Interviewer: The target is a thioredoxin domain-containing protein from Burkholderiales.

Target sequence: MLIPAFRPDTLAVCLCADWCHLCRSYQAIWSQLREEWPQVAFRWVDIEDEAELLGGLEVEDFPVVLIVHLGEPRFFGTVMPNADTLRLLLRSVASRQPLRPDPALAALVAALLDETAAHLQRP

Starting minibinder: SVETEAEITRRKMTKFVNKLLDVMEELGIVTEEQKPEKLKELLKEYGTEKGHVILFQVYIKLLKLAKEKREREGKGNQ

This is the structural model for those sequences.
Amino acid sequence: MLIPAFRPDTLAVCLCADWCHLCRSYQAIWSQLREEWPQVAFRWVDIEDEAELLGGLEVEDFPVVLIVHLGEPRFFGTVMPNADTLRLLLRSVASRQPLRPDPALAALVAALLDETAAHLQRP
Amino acid sequence: SVETEAEITRRKMTKFVNKLLDVMEELGIVTEEQKPEKLKELLKEYGTEKGHVILFQVYIKLLKLAKEKREREGKGNQ
């Protein structure tokens, strides 16, 4: 059986460091929202372990959320650990305009989308 | 015993600084013998969460340099 690789329309990504206490508190919120939004792919990125994914992307504070919809980044920024904020971002993502092009962010998005496609790759 | 949040943060910070020092050693910036004193210095200067963001930015750059160094030295027989 041959099935094309599909990815969810929306990918929600958190960039976080283990030494950041706000990040540690955000993990429970992330898990809660994953359960509330089964149609969204949720990806937690530990920036210490996966520093290569960031490449040239510079971040100044954590947690950072990236939301990709239909292959385009539509939100990228630092957030306070708050479930209602994440709910609002997810509810509104389809109506947001794609972000202005940024090569470092585009590279991260491409890597994350390739990772998702490879996970779903048929034998 | 149960760790406080501050103790957890300190332990995770120490873990990260050791990763940074390993890359610095690979690049010849520090020696193995210098690591314990350098660890103390970096935690004293950058042992806050904001300080660790700075150290993380340095770490990213050092990883790129280390990768370039390995690629230059490892060509041809690997």
């Amino acid at each position: 059986m041959l099935i094309p690789a599909f990815r969810p329309d929306t990918l929600a990504v958190c960039l976080c460091a283990d030494w950041c206490h706000l990040c540690r508190s955000y993990q429970a919120i992330w898990s809660q929202l994953r359960e509330e939004w089964p149609q969204v792919a949720f990806r937690w990125v530990d920036i210490e372990d996966e520093a290569e994914l960031l490449g040239g992307l510079e971040v100044e504070d954590f947690p950072v959320v990236l939301i990709v919809h239909l292959g385009e980044p539509r939100f990228f920024g630092t957030v306070m650990p708050n479930a209602d904020t994440l709910r609002l971002l997810l509810r509104s993502v389809a109506s947001r305009q794609p972000l202005r092009p940024d090569p470092a962010l585009a590279a991260l998005v491409a890597a994350l989308l390739d990772e998702t496609a490879a996970h779903l790759q048929r034998p | 015993s149960v760790e406080t949040e501050a103790e957890i943060t300190r332990r995770k910070m120490t873990k990260f600084v050791n990763k940074l020092l390993d890359v610095m050693e690979e690049l010849g910036i520090v020696t193995e013998e210098q690591k314990p004193e350098k660890l103390k210095e970096l935690l004293k200067e950058y042992g806050t969460e904001k300080g660790h963001v700075i150290l993380f930015q340095v770490y990213i750059k050092l990883l790129k340099l280390a990768k370039e160094k390995r690629e230059r030295e490892g060509k041809g027989n690997q």

All structures and binding effects here are computed estimates that experiments would need to confirm.

The first design swaps binder E49, in helix 3, which lies against target C20 and H21 and hydrogen-bonds to H21's side chain and backbone. How does predicted affinity change with E49Q?

Designer: It falls. Glutamine leaves those partners for target W19 and D61, apparently a poor trade here. The starting design remains the running best.

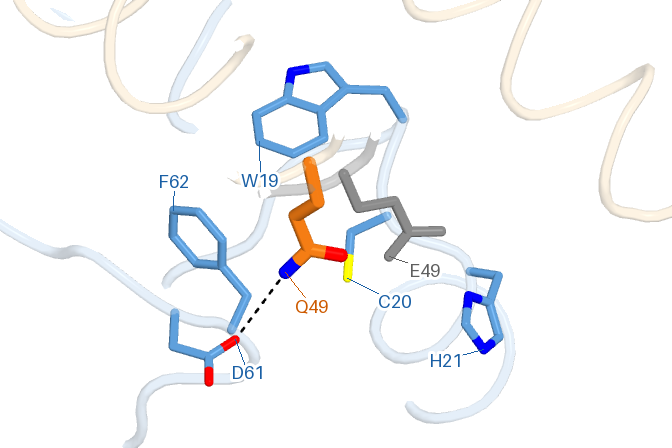
E49Q near target W19, C20, H21 and D61, with the old side chain gray, the new one orange and target residues blue. These views use one predicted model apiece and draw its polar contacts as dashes; the text counts only contacts that most of the models share.

Interviewer: Binder H52, also in helix 3, rests on target W19. Might H52W be expected to bind more poorly?

Designer: Yes, poorer binding is expected. Tryptophan reaches target A17, I47, E48 and F62 as well, but binder F16 loses W19 and binder E49 loses C20. The bulky ring probably displaces its neighbours.

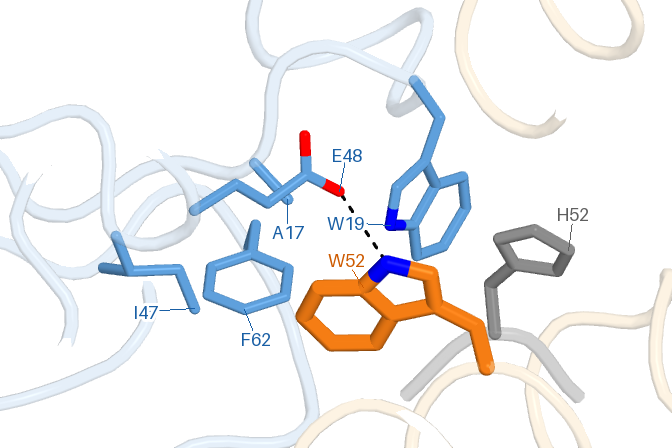
H52W among target A17, W19, I47, E48 and F62.

Interviewer: In the same helix, binder Q57 hydrogen-bonds to the backbone of target V59. Does predicted binding get worse or better with Q57L?

Designer: Much worse. Leucine only grazes target E58 and V59. Its side chain cannot hydrogen-bond, so the backbone probably loses an important partner.

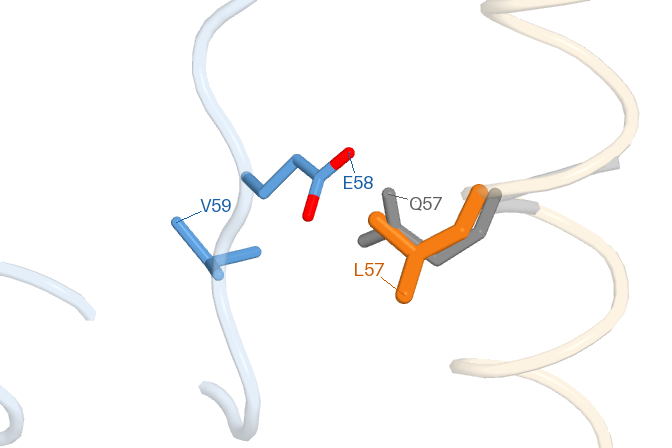
Q57L beside target E58 and V59.

Interviewer: Over in helix 1, binder E5 forms a salt bridge with target R24. Does E5Y lose affinity?

Designer: Yes, a large loss is predicted. The variant cannot be placed reliably on the target, so its contacts are unknown. Losing the charge opposite the arginine is a plausible cause.

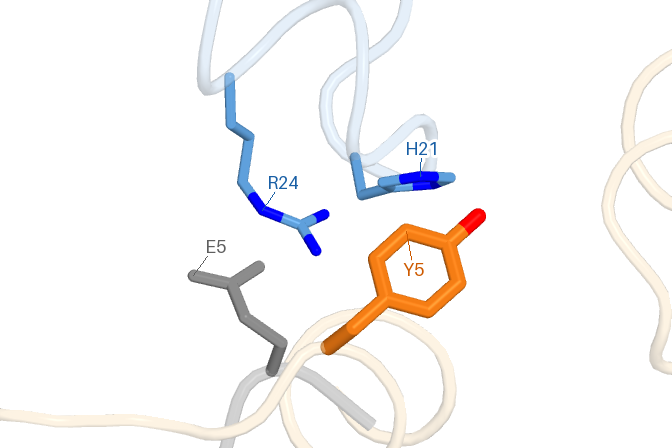
E5Y laid onto the earlier design's pose, near target H21 and R24.

Interviewer: Back to binder H52, against target W19. Characterise the predicted outcome of H52M.

Designer: Improved binding, making this the running best. Methionine keeps the W19 contact, while target A51 trades binder I60 for F56. A flexible, nonpolar chain may fit against the indole without the crowding tryptophan seemed to cause.

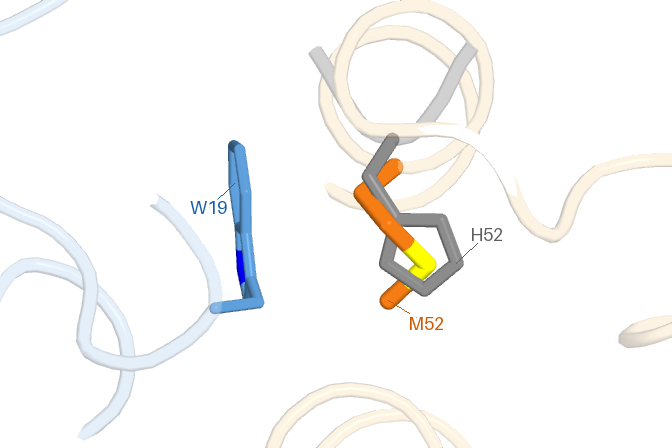
H52M against target W19.

Interviewer: Next door, binder V53 touches target W19, E60 and F62. Suppose we add V53N. Would that make a poorer binder?

Designer: Yes, a poorer one is predicted, despite new hydrogen bonds to target W19 and the E60 backbone. They may not repay the cost of stripping water from an amide between aromatic rings. Valine stays.

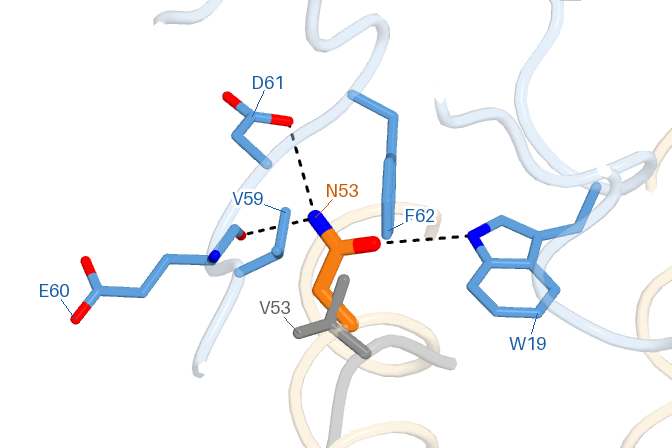
V53N among target W19, E60 and F62.

Interviewer: Binder F16, in helix 1, sits against target W19 and E48. Describe the change in predicted affinity with F16Y.

Designer: It drops. Tyrosine keeps both partners, but binder E49 loses target W19 and binder F56 loses A51. The added hydroxyl may nudge the interface, though the local contacts offer no clear explanation.

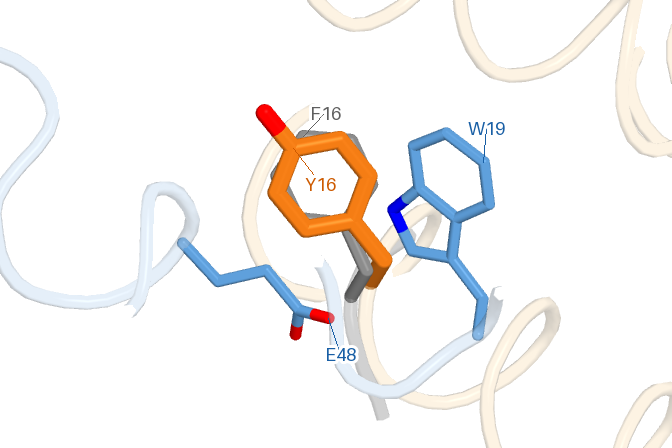
F16Y beside target W19 and E48.

Interviewer: A turn away, binder K12 lies on target D18 and W19, forming a salt bridge with D18. Might K12A bind more poorly?

Designer: No, predicted binding is similar. Alanine still touches both, so the salt bridge seems dispensable. With no gain, the running best keeps lysine.

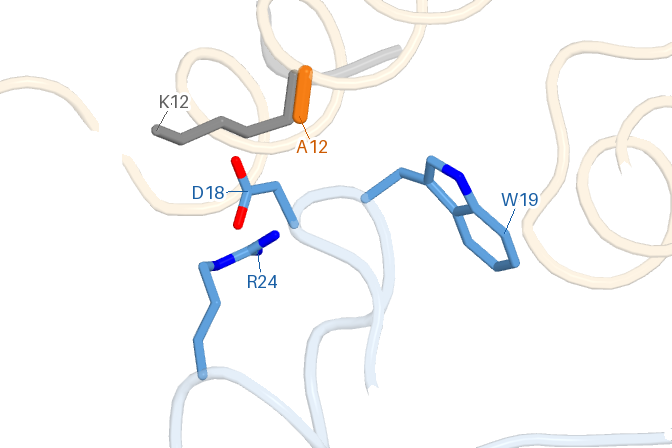
K12A near target D18, W19 and R24.

Interviewer: Binder I8, also in helix 1, leans on target R24. Is binding worse or better with I8V?

Designer: Most likely neither, by the predictions. Valine still reaches R24, suggesting that the extra carbon adds little. Isoleucine stays.

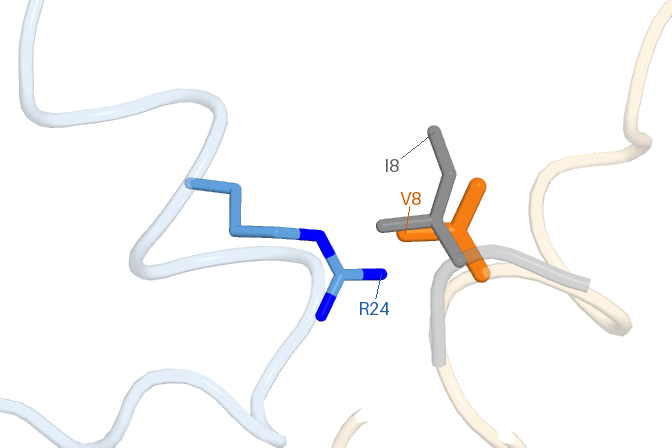
I8V against target R24.

Interviewer: Its neighbour, binder T9, hydrogen-bonds to target R24. Does T9E lose affinity?

Designer: Yes, predicted affinity is lost. Glutamate merely brushes target W19 and R24, and binder I8 comes off the arginine. The charge looks suitable, but the longer side chain probably lacks threonine's geometry.

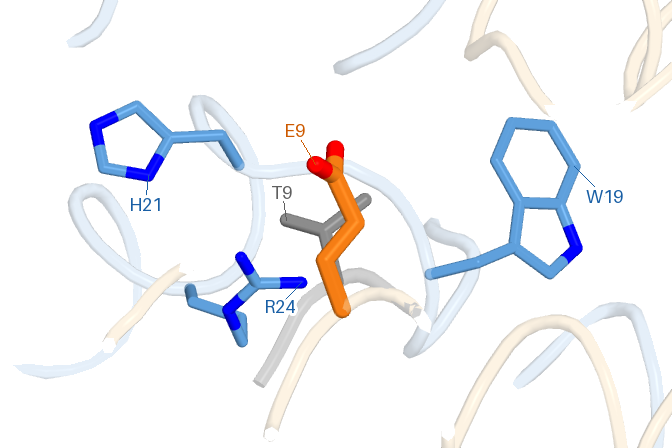
T9E near target W19, H21 and R24.

Interviewer: In the running best, binder I60 in helix 3 makes only slight contact with target A51 and G55. What is the predicted outcome of I60K?

Designer: Improved binding. Lysine hydrogen-bonds to the backbone of target G55 and L57. Its long chain and amine likely suit the loop's carbonyl oxygens, which isoleucine cannot satisfy. H52M/I60K becomes the running best.

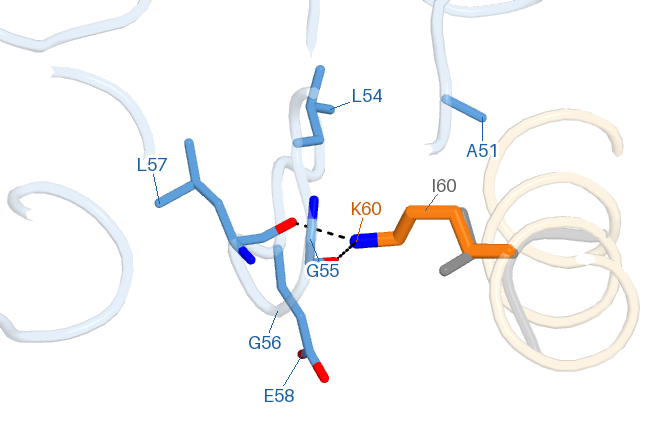
I60K beside the target loop containing G55, G56 and L57.

Interviewer: One turn back, binder F56 covers target I47, A51 and L54. With F56L, would the binder be poorer?

Designer: No, it is predicted to be about as good. Leucine keeps only I47, but binder K60 now meets target L54 and binder L63 meets E52, perhaps compensating. The swap is not kept.

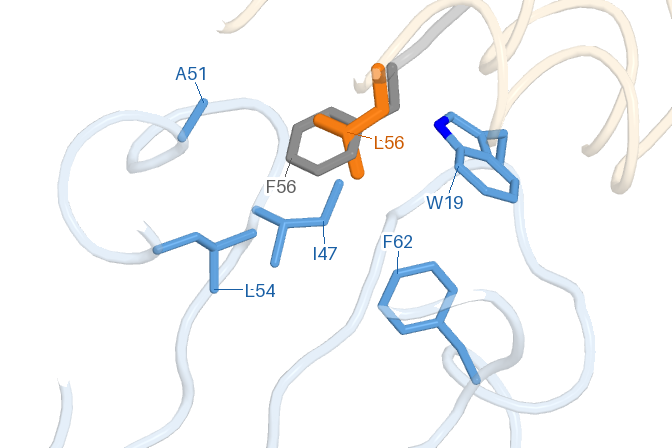
F56L near target I47, A51 and L54.

Interviewer: Further along helix 3, binder L63 just skims target A51 and E52. What happens to predicted affinity with L63A?

Designer: It holds steady. Alanine makes no lasting contact, while binder K60 picks up target A51 and binder K67 picks up E52. The leucine seems peripheral, though it stays.

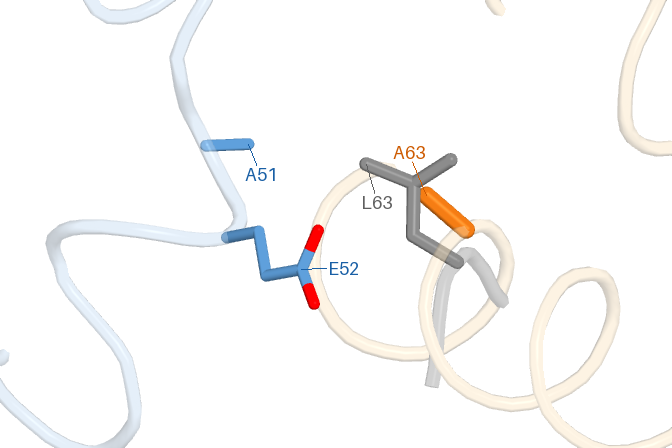
L63A near target A51 and E52.

Interviewer: Binder K67, another turn on, has a faint contact with target E52. Might K67A be expected to bind more poorly?

Designer: No, binding should be similar. Alanine has no stable target contact, and so loose a charge pairing probably offered little. The running best stands.

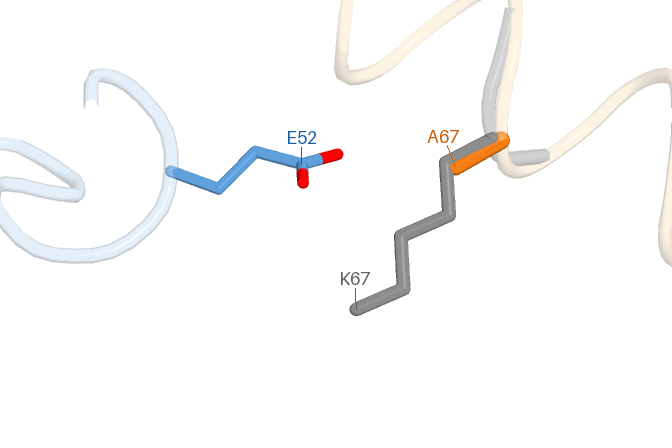
K67A near target E52.

Interviewer: Return to binder F56, over target I47, A51 and L54. Does F56S make binding worse or better?

Designer: Worse, the predictions say. Serine hardly reaches target W19 and I47, and a new salt bridge between binder K67 and target E52 does not rescue it. A small polar residue probably leaves the hydrophobic patch uncovered.

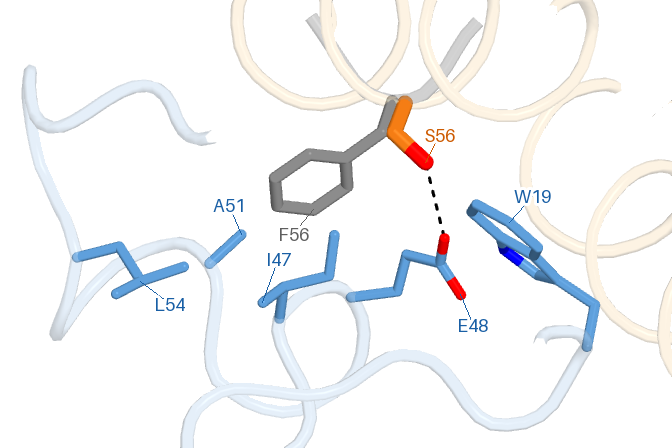
F56S near target W19, I47, A51 and L54.

Interviewer: And with tryptophan over that same patch, does F56W lose affinity?

Designer: No, predicted affinity is preserved. Tryptophan contacts target I47, L54 and V59 and hydrogen-bonds to the I47 backbone. Sufficient hydrophobic bulk seems to be what matters, with no reward for more. Phenylalanine stays.

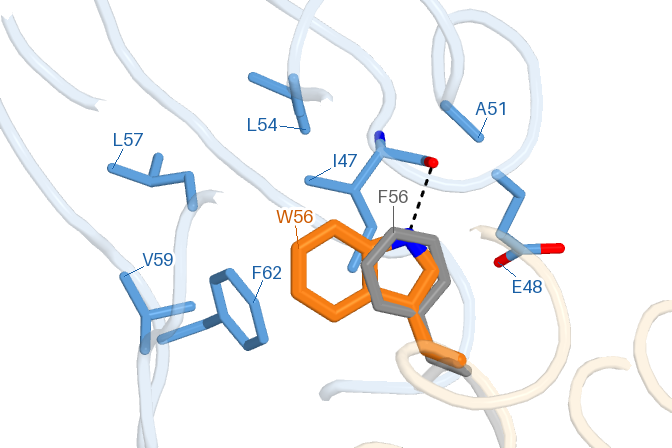
F56W among target I47, A51, L54 and V59.

Interviewer: Binder K12 still touches target W19 and pairs with D18. Characterise the outcome of K12A now that I60K is present.

Designer: Unchanged predicted binding. Alanine again touches both without a salt bridge, perhaps because water competes well for those charges. The swap is not adopted.

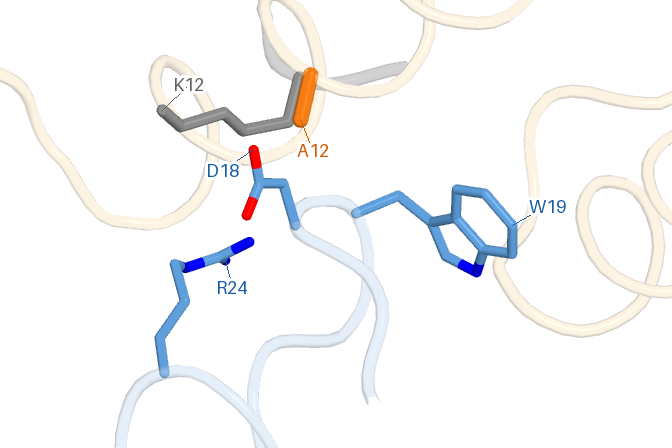
K12A beside target D18 and W19.

Interviewer: Binder E49 now lies against target W19 and C20, still hydrogen-bonded to H21. Suppose E49P were present. Would the binder be poorer?

Designer: No, about as good in the predictions, although proline holds no lasting target contact. So the H21 bonds are not essential in this background, and their loss alone may not explain E49Q. The contacts leave that difference unresolved. Glutamate stays.

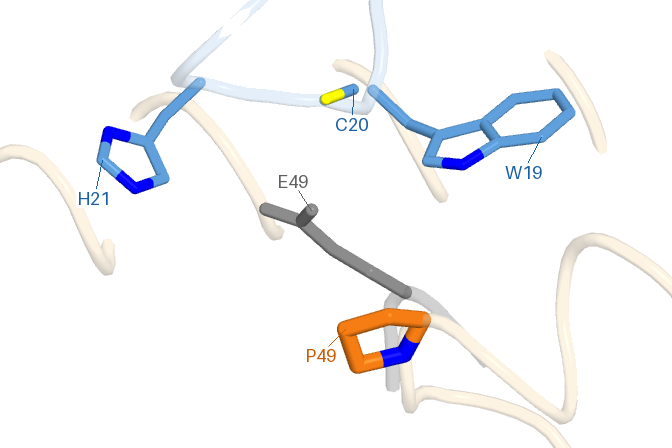
E49P near target W19, C20 and H21.

Interviewer: Take binder K12 again, on target D18 and W19. Describe the change in predicted affinity with K12Y.

Designer: It stays level. Tyrosine touches both and adds target R24, but forms no salt bridge. As with alanine, the position appears tolerant, and the running best is unchanged.

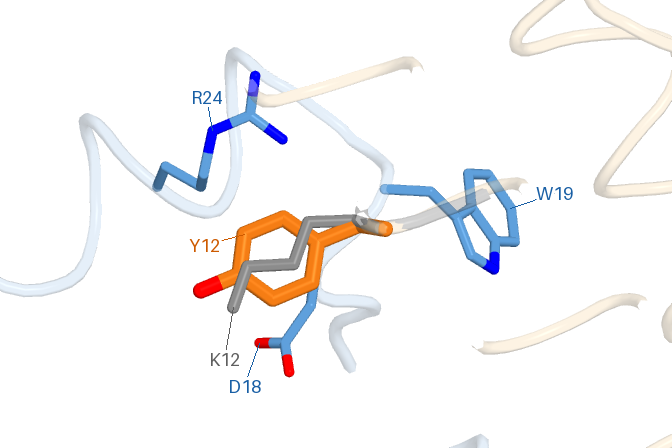
K12Y among target D18, W19 and R24.

Interviewer: Which design comes out best overall?

Designer: H52M/I60K. It has a confidently modelled interface and is predicted to bind far better than the start.

Final sequence: SVETEAEITRRKMTKFVNKLLDVMEELGIVTEEQKPEKLKELLKEYGTEKGMVILFQVYKKLLKLAKEKREREGKGNQ

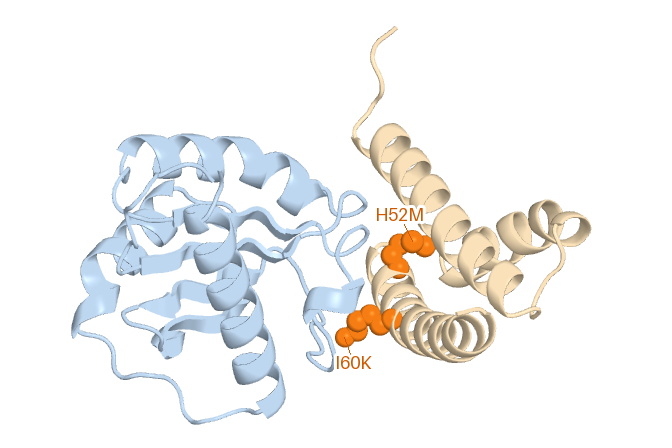
The final complex, with the target pale blue, the binder pale orange and the swapped side chains M52 and K60 as orange spheres.

Interviewer: What does this target want from a binder?

Designer: The predictions favor well-placed polar groups around a hydrophobic centre. Binder E5 and Q57 look most critical, offering an acid to target R24 and an amide to the V59 backbone. Binder T9 supplies a short hydroxyl side chain to R24, and K60 a long hydrogen-bond donor to the backbone of target G55 and L57.

Around target W19, they favor phenylalanine at binder position 16, methionine at 52 and valine at 53. Binder position 56 needs a sizeable hydrophobic residue facing target I47, and leucine, phenylalanine and tryptophan all serve. Binder positions 8, 12, 63 and 67 tolerate the swaps tried, while 49 accepts proline but fares worse with glutamine.

The predictions argue against removing the acid at binder position 5 or the amide at 57, and against glutamate at 9, tyrosine at 16, tryptophan at 52 and small polar residues at 53 or 56. Extra contacts alone do not promise better predicted binding, as H52W and V53N show.